Interviewer: How does a small helical binder grip a surface where exposed aromatic and aliphatic side chains lie among polar loops and backbone groups that need hydrogen bonds? That is the problem posed by this site on a PD(D/E)XK endonuclease domain-containing protein from Persicobacter diffluens.

The target sequence is: MLFTQCINHKGLVGLAASWLKRRKPSNQISCTEVFTELVTINNTGEIPDVIGFNYWTSVVVEVKTSRADFLRDRKKPFRQEPIKGMGEFRYYCVPKGLVKKDELPNSWGLLEYDSGKLVCSLLPERMKSNAVEERIFLLSALRRLKK

The starting 94-residue minibinder is: GIERQIRIAAAQMAYIFEPFQAFAKKHAPGIPFDAPAIPPEEITEESARRQLAAMKEFAARVKDRELKRAFNMMLSNFEGQLRTFEELLRERRQ

Predicted starting complex, target first:
């Protein structure tokens, strides 16, 4: 047990946002616009920890630092009906060892934190996203930037 | 498994290539881009490397700054996915 591998939720959210903006060889998907923990008006109750957009797709990263929170997230309505959720590509982002690959919902990828960096240990498959909710999210984000 | 992850990596390369090809045809038709789309199940390291080389050559010729940024982002994501694909293939061989 190494204290250097303990990271809190906010720290991991920041790493995930940076990961989405990177153009490094290990980054399978990068985004031009990335938002963290932005609370918006929406119809589903989804507040993504990290959401990114680029010219052709959208990406959601859900950060969990405890198994209880991971299991609770799995039960949310927009996880149970994936078409209600945002993001064409979706990852759970966790400290290494917190969850196993076979515990993830279908088509979700896995980002694991170890020793200061994130590694994609399971690639996500493309999912049909709730484009209406993504539009609402982007409108809210745009209005905030104009203030 | 690893076989599914290899198929996913190939599918993502194809998914990135599709908008690149469409944008090239629509927004920069004066610059030739004749690398073909390849079905995910037919993608190889060699064919993907040829696609990447063609994407880089095309993007270098684009003069409009916003278009060039979009093309460079697509090719960068394709390159990252290609490296993942190559790594998975090496892992399978072990």
């Amino acid at each position: 047990m190494l204290f250097t591998q303990c990271i809190n939720h906010k720290g991991l959210v920041g790493l995930a946002a940076s990961w989405l903006k990177r153009r490094k060889p290990s980054n399978q998907i990068s985004c031009t616009e990335v938002f963290t923990e932005l609370v918006t008006i929406n119809n589903t109750g989804e507040i993504p920890d990290v959401i990114g957009f680029n010219y052709w797709t959208s990406v959601v990263v859900e950060v969990k630092t405890s198994r209880a929170d991971f299991l609770r997230d799995r039960k949310k309505p927009f996880r149970q009906e994936p078409i209600k959720g945002m993001g064409e590509f979706r990852y759970y982002c966790v400290p290494k060892g917190l969850v196993k690959k076979d515990e993830l919902p279908n088509s979700w990828g896995l980002l694991e934190y170890d020793s200061g960096k994130l590694v994609c240990s399971l690639l996500p498959e493309r999912m049909k996203s709730n484009a209406v909710e993504e539009r609402i999210f982007l409108l809210s984000a745009l209005r905030r930037l104009k203030k | 498994g690893i076989e599914r992850q290899i198929r996913i990596a190939a599918a993502q390369m194809a998914y990135i290539f599709e908008p690149f090809q469409a944008f090239a045809k629509k927004h920069a038709p004066g610059i030739p881009f004749d690398a073909p789309a390849i079905p995910p199940e037919e993608i190889t390291e060699e064919s993907a490397r040829r696609q990447l080389a063609a994407m880089k050559e095309f993007a270098a010729r684009v003069k409009d700054r916003e278009l060039k940024r979009a093309f460079n982002m697509m090719l960068s994501n394709f390159e990252g996915q290609l490296r993942t694909f190559e790594e998975l293939l090496r892992e399978r061989r072990q």

Designer: The binder meets that surface with helices 1 and 3. All structures and binding effects here are computed, and only experiments could confirm them. Each round is compared with the parent sequence, the best design so far.

Interviewer: On helix 3, Asn77 hydrogen-bonds to target Ser30 and rests against Trp56. What does Asn77→Asp do?

Designer: It brings a large predicted loss. No reliable binding arrangement emerges, so there are no contacts to explain why.

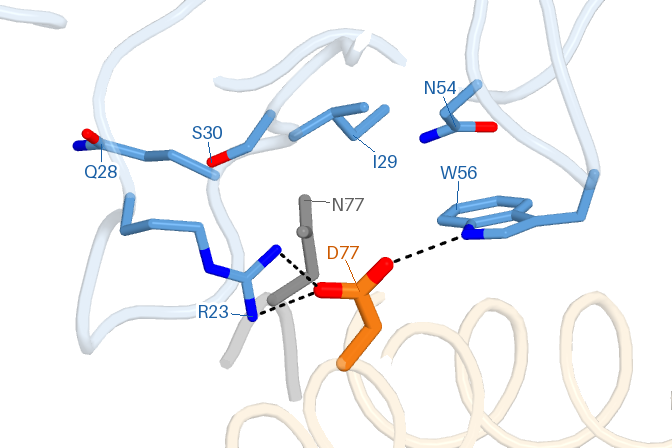
Asn77→Asp, with the old side chain gray, the new one orange, and target residues, including Ser30 and Trp56, blue. In every panel, a dashed line is a polar contact in that particular model; the discussion ignores those that don't recur across predictions.

Interviewer: Met73, on the same helix, lies against target residues 30 to 32 and 54 to 56. And Met73→His?

Designer: That is a poorer predicted binder. It docks differently, with histidine hydrogen-bonding to the backbone of target Ile29 and Pro124. Flexible methionine probably fits the original patch better than a polar ring.

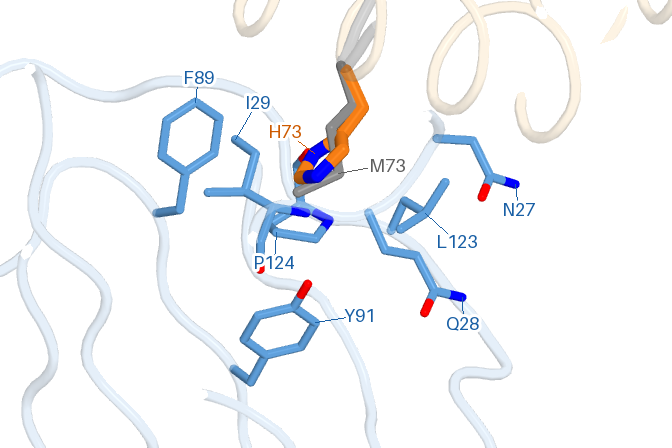
Met73→His near target Ile29 and Pro124, with the old binder laid onto the new pose.

Interviewer: On helix 1, Gln12 bonds to the target's Gln28 backbone and touches Ile29 and Phe89. What about Gln12→Asn?

Designer: Predicted affinity is higher, and this becomes the parent sequence. Asn12 bonds to the target's Pro124 backbone instead, while binder Met73 loses contact with target Trp56. The shorter amide may suit the spacing here.

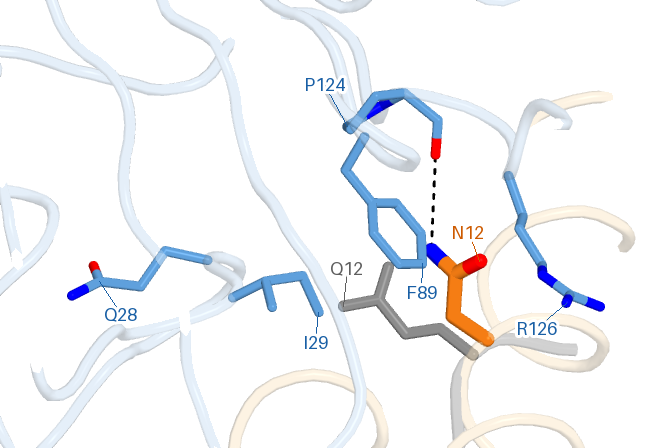
Gln12→Asn among target Gln28, Phe89 and Pro124.

Interviewer: Binder Asn77 now touches target Ile29 and Trp56, still bonding to Ser30. How does Asn77→Leu fare?

Designer: It is strongly disfavored by the calculation. Leucine touches all three, but its side chain cannot hydrogen-bond, which probably leaves target Ser30 covered without a polar partner.

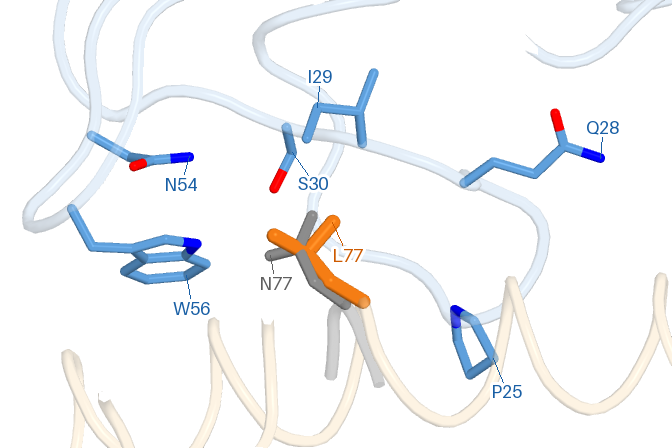
Asn77→Leu beside target Ile29, Ser30 and Trp56.

Interviewer: And Asn77→Asp in this parent sequence, starting from those same contacts?

Designer: This time it is a predicted gain, and it is carried forward. Aspartate keeps the bond to the target's Ser30 backbone and adds others to Ser26, Asn54 and Trp56. Only binder position 12 differs from the earlier attempt, so Asn12 may let the helices settle where the carboxylate finds several donors.

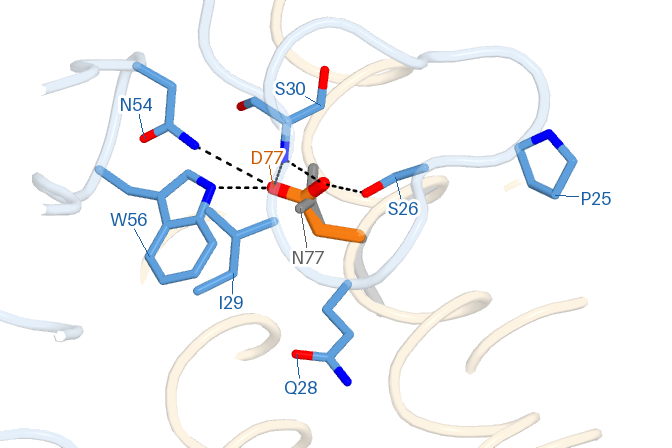
Asn77→Asp among target Ser26, Ser30, Asn54 and Trp56.

Interviewer: Phe23 on helix 1 only grazes target Tyr55. Does Phe23→Tyr matter?

Designer: Predicted affinity is about the same, so phenylalanine stays. Tyrosine bonds to the backbone of target Tyr55, perhaps merely replacing a bond to water.

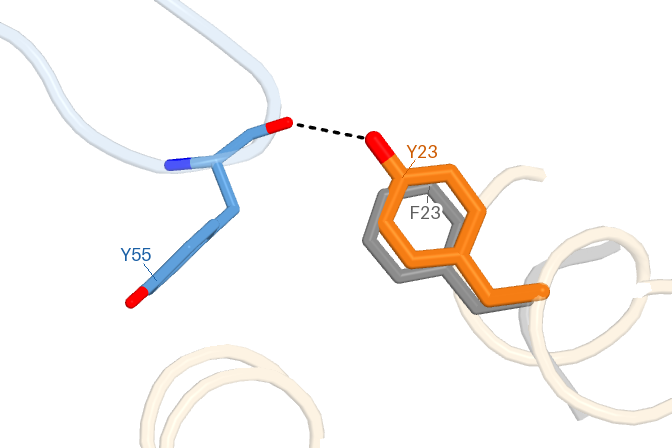
Phe23→Tyr beside target Tyr55.

Interviewer: Binder Asp77 has its bonds to target Ser26, Ser30, Asn54 and Trp56. What follows from Asp77→Gln?

Designer: A predicted loss. Of those bonds, only the one to the Ser30 backbone survives. The binder shifts, and its Gln5 loses target Leu122 and Leu123. A longer, neutral side chain seems to fit this cluster less well.

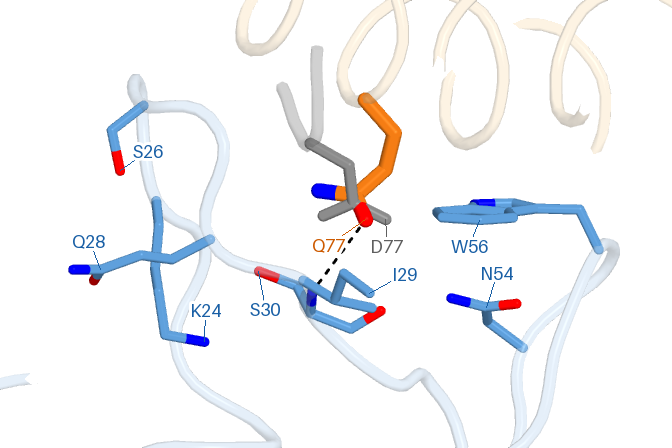
Asp77→Gln among target Ser26, Ser30, Asn54 and Trp56.

Interviewer: Ala9 on helix 1 just brushes target Leu123. What about Ala9→Leu?

Designer: Predicted affinity is lower. Leucine does settle against Leu123, but binder Gln5 and Asn12 lose their bonds to the target backbone. The added bulk may hold the helix away.

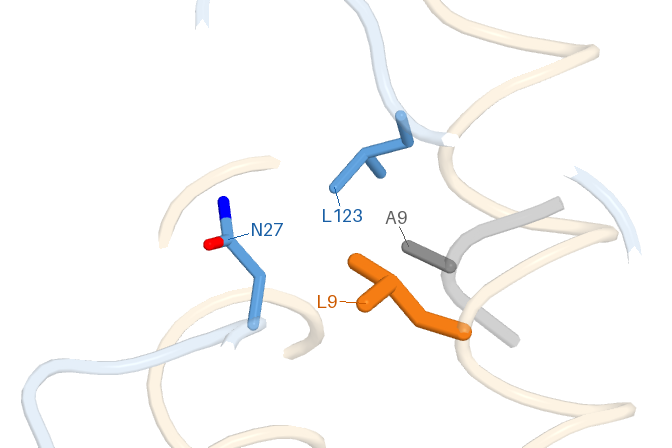
Ala9→Leu near target Asn27 and Leu123.

Interviewer: Gln81 on helix 3 skims target Gln28, Ile29 and Leu123. How does Gln81→Leu compare?

Designer: The calculation finds little difference, and it is not kept. Leucine meets target Leu123, while binder Asp77 loses its bonds to target Asn54 and Trp56. Gains and losses may cancel.

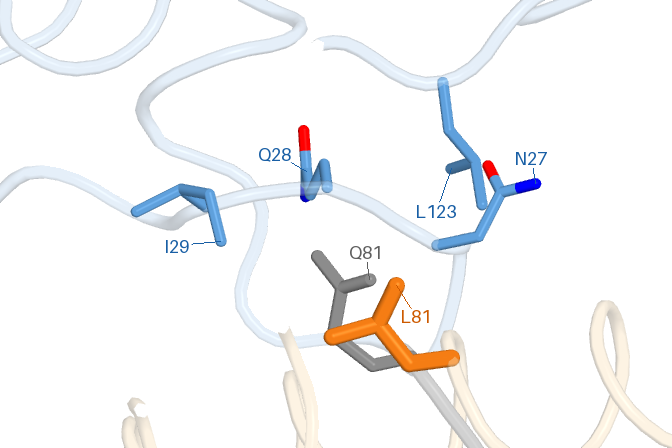
Gln81→Leu near target Gln28, Ile29 and Leu123.

Interviewer: Its neighbor Gly80 lightly touches target Ser26 and Asn27. And Gly80→Asp?

Designer: That is a far poorer predicted binder. Aspartate makes only glancing contact with the loop, and binder Asn12 loses its bond to target Pro124. Plausibly, a charge brought this close without a firm partner is costly.

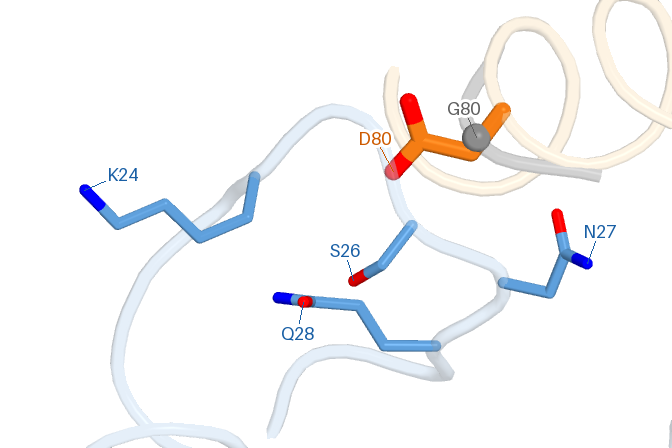
Gly80→Asp beside target Lys24, Ser26, Asn27 and Gln28.

Interviewer: Gln5 on helix 1 lies against target Leu122 and Leu123, bonding to the latter's backbone. What does Gln5→Ile give?

Designer: A large predicted loss. Isoleucine retains only the Leu122 contact, and binder Thr84 also loses target Leu123. Even beside two leucines, glutamine's reach and amide appear to matter more than hydrophobicity.

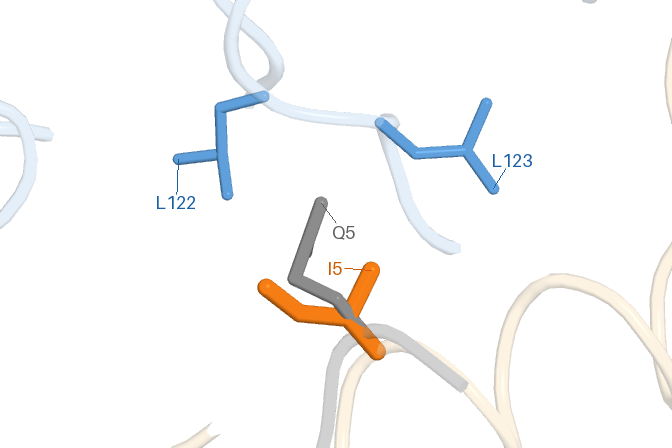
Gln5→Ile beside target Leu122 and Leu123.

Interviewer: Ala70 on helix 3 rests on target Tyr55. What happens with Ala70→Thr?

Designer: Predicted affinity is essentially unchanged, so alanine remains. Threonine touches the same ring, and contacts gained and lost elsewhere seem to balance.

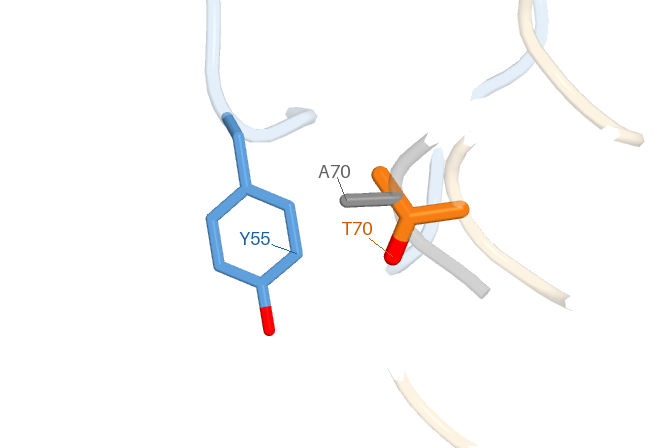
Ala70→Thr beside target Tyr55.

Interviewer: Ile8 on helix 1 touches target Leu123 and Glu125. Arg83 on helix 3 touches target Pro25 and bonds to the Ser26 backbone. What about Ile8→Leu/Arg83→Ala?

Designer: The pair is strongly disfavored by the calculation. Leucine keeps both partners, alanine has no lasting contact, and binder Asn12 loses its backbone bond. Losing arginine's hold on the loop is a plausible cause, but neither mutation is tested alone.

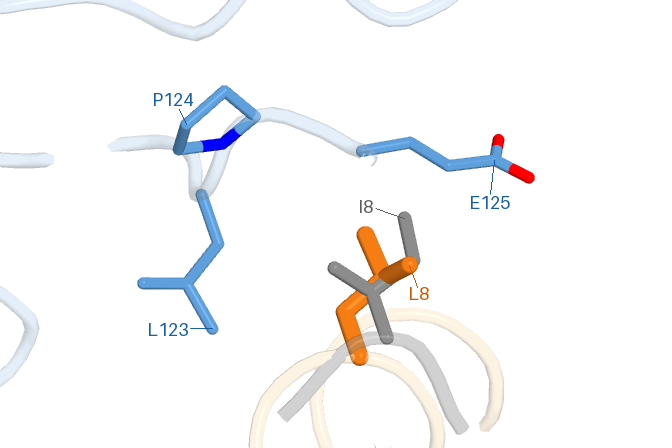
Ile8→Leu beside target Leu123, Pro124 and Glu125.

Interviewer: On helix 3, Asn72 has no consistent partner, and Gly80 grazes target Ser26 and Asn27. How does Asn72→Asp/Gly80→Asp fare?

Designer: Predicted affinity is much lower. Asp72 scarcely reaches target Arg23, and Asp80 again finds no firm partner. Gly80→Asp alone gives a large predicted loss, so it could account for this one.

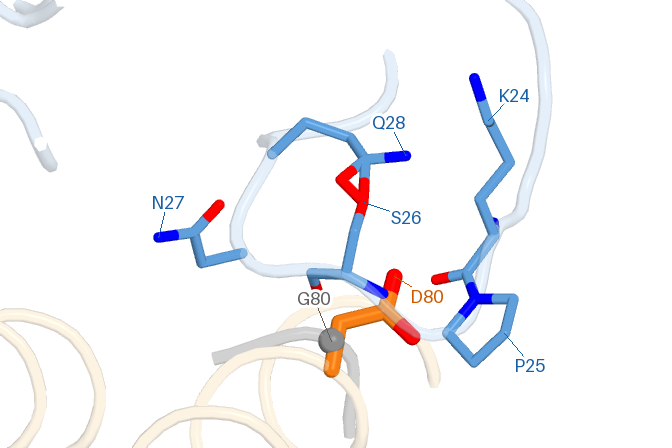
Gly80→Asp near target Lys24, Pro25, Asn27 and Gln28.

Interviewer: Pro19 on helix 1 leans on target Trp56, and Ser76 on helix 3 bonds to the target's Ser26 backbone. And Pro19→Ser/Ser76→Gly?

Designer: That is a better predicted binder, and both mutations are kept. Each new residue only brushes the former partner. Binder Arg83 gains a bond to the target's Asn27 backbone, while binder Tyr15 loses target Glu88 and Phe89. The contacts do not readily explain the gain. Removing proline may relax helix 1, and glycine may make room for the loop, but their effects cannot be separated.

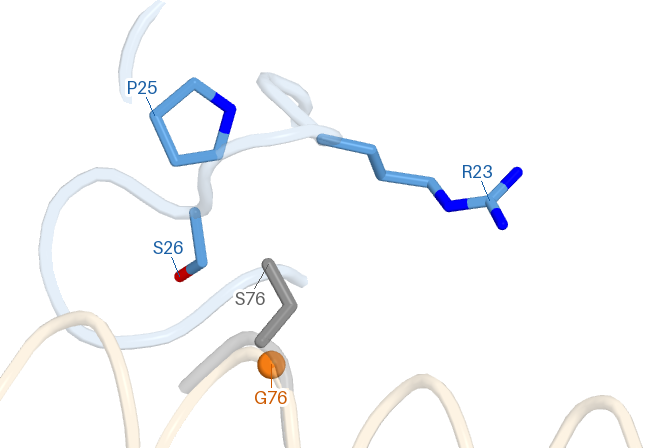
Ser76→Gly near target Arg23, Pro25 and Ser26.

Interviewer: Which design comes out best overall?

Designer: The one carrying Gln12→Asn/Pro19→Ser/Ser76→Gly/Asn77→Asp. It is a far better predicted binder than the start, with a confidently modelled interface.

Its sequence is: GIERQIRIAAANMAYIFESFQAFAKKHAPGIPFDAPAIPPEEITEESARRQLAAMKEFAARVKDRELKRAFNMMLGDFEGQLRTFEELLRERRQ

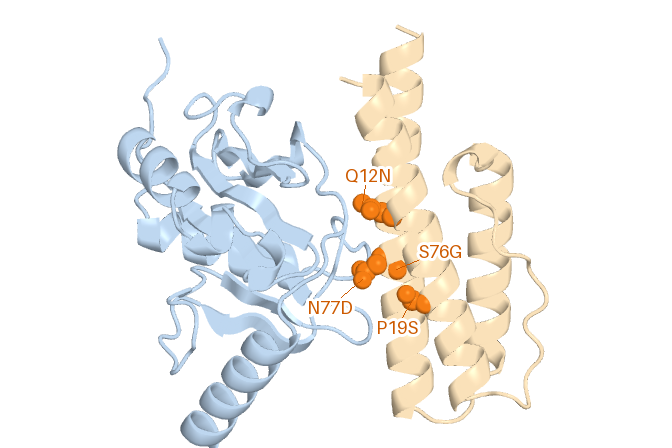
The whole final complex, with the target pale blue, the binder pale orange, and side chains that differ from the start as orange spheres.

Interviewer: What does this target want from a binder?

Designer: The predictions favor polar side chains of the proper length facing its backbone. On helix 1, these are Gln5 and Asn12, which bond to target Leu123 and Pro124. On helix 3, Asp77 gathers several hydrogen bonds, though it is favored only with Asn12 present, and Arg83 holds the target loop from Pro25 to Asn27.

Around these, the predictions favor flexible, nonpolar Met73 over histidine. In the model, binder Tyr15, Ile16 and Met74 cover target Trp56, binder Ile8 lies on target Leu123, and binder Arg4 pairs with target Glu125, though no round isolates their contributions. Ser19 and Gly76 are favored as a pair.

The calculation disfavors bulky leucine at binder position 9, aspartate at 80, longer glutamine at 77, and hydrophobic replacements for the hydrogen-bonding side chains at 5 and 77. An added contact seems to offer little when it disturbs the hydrogen bonds already in place.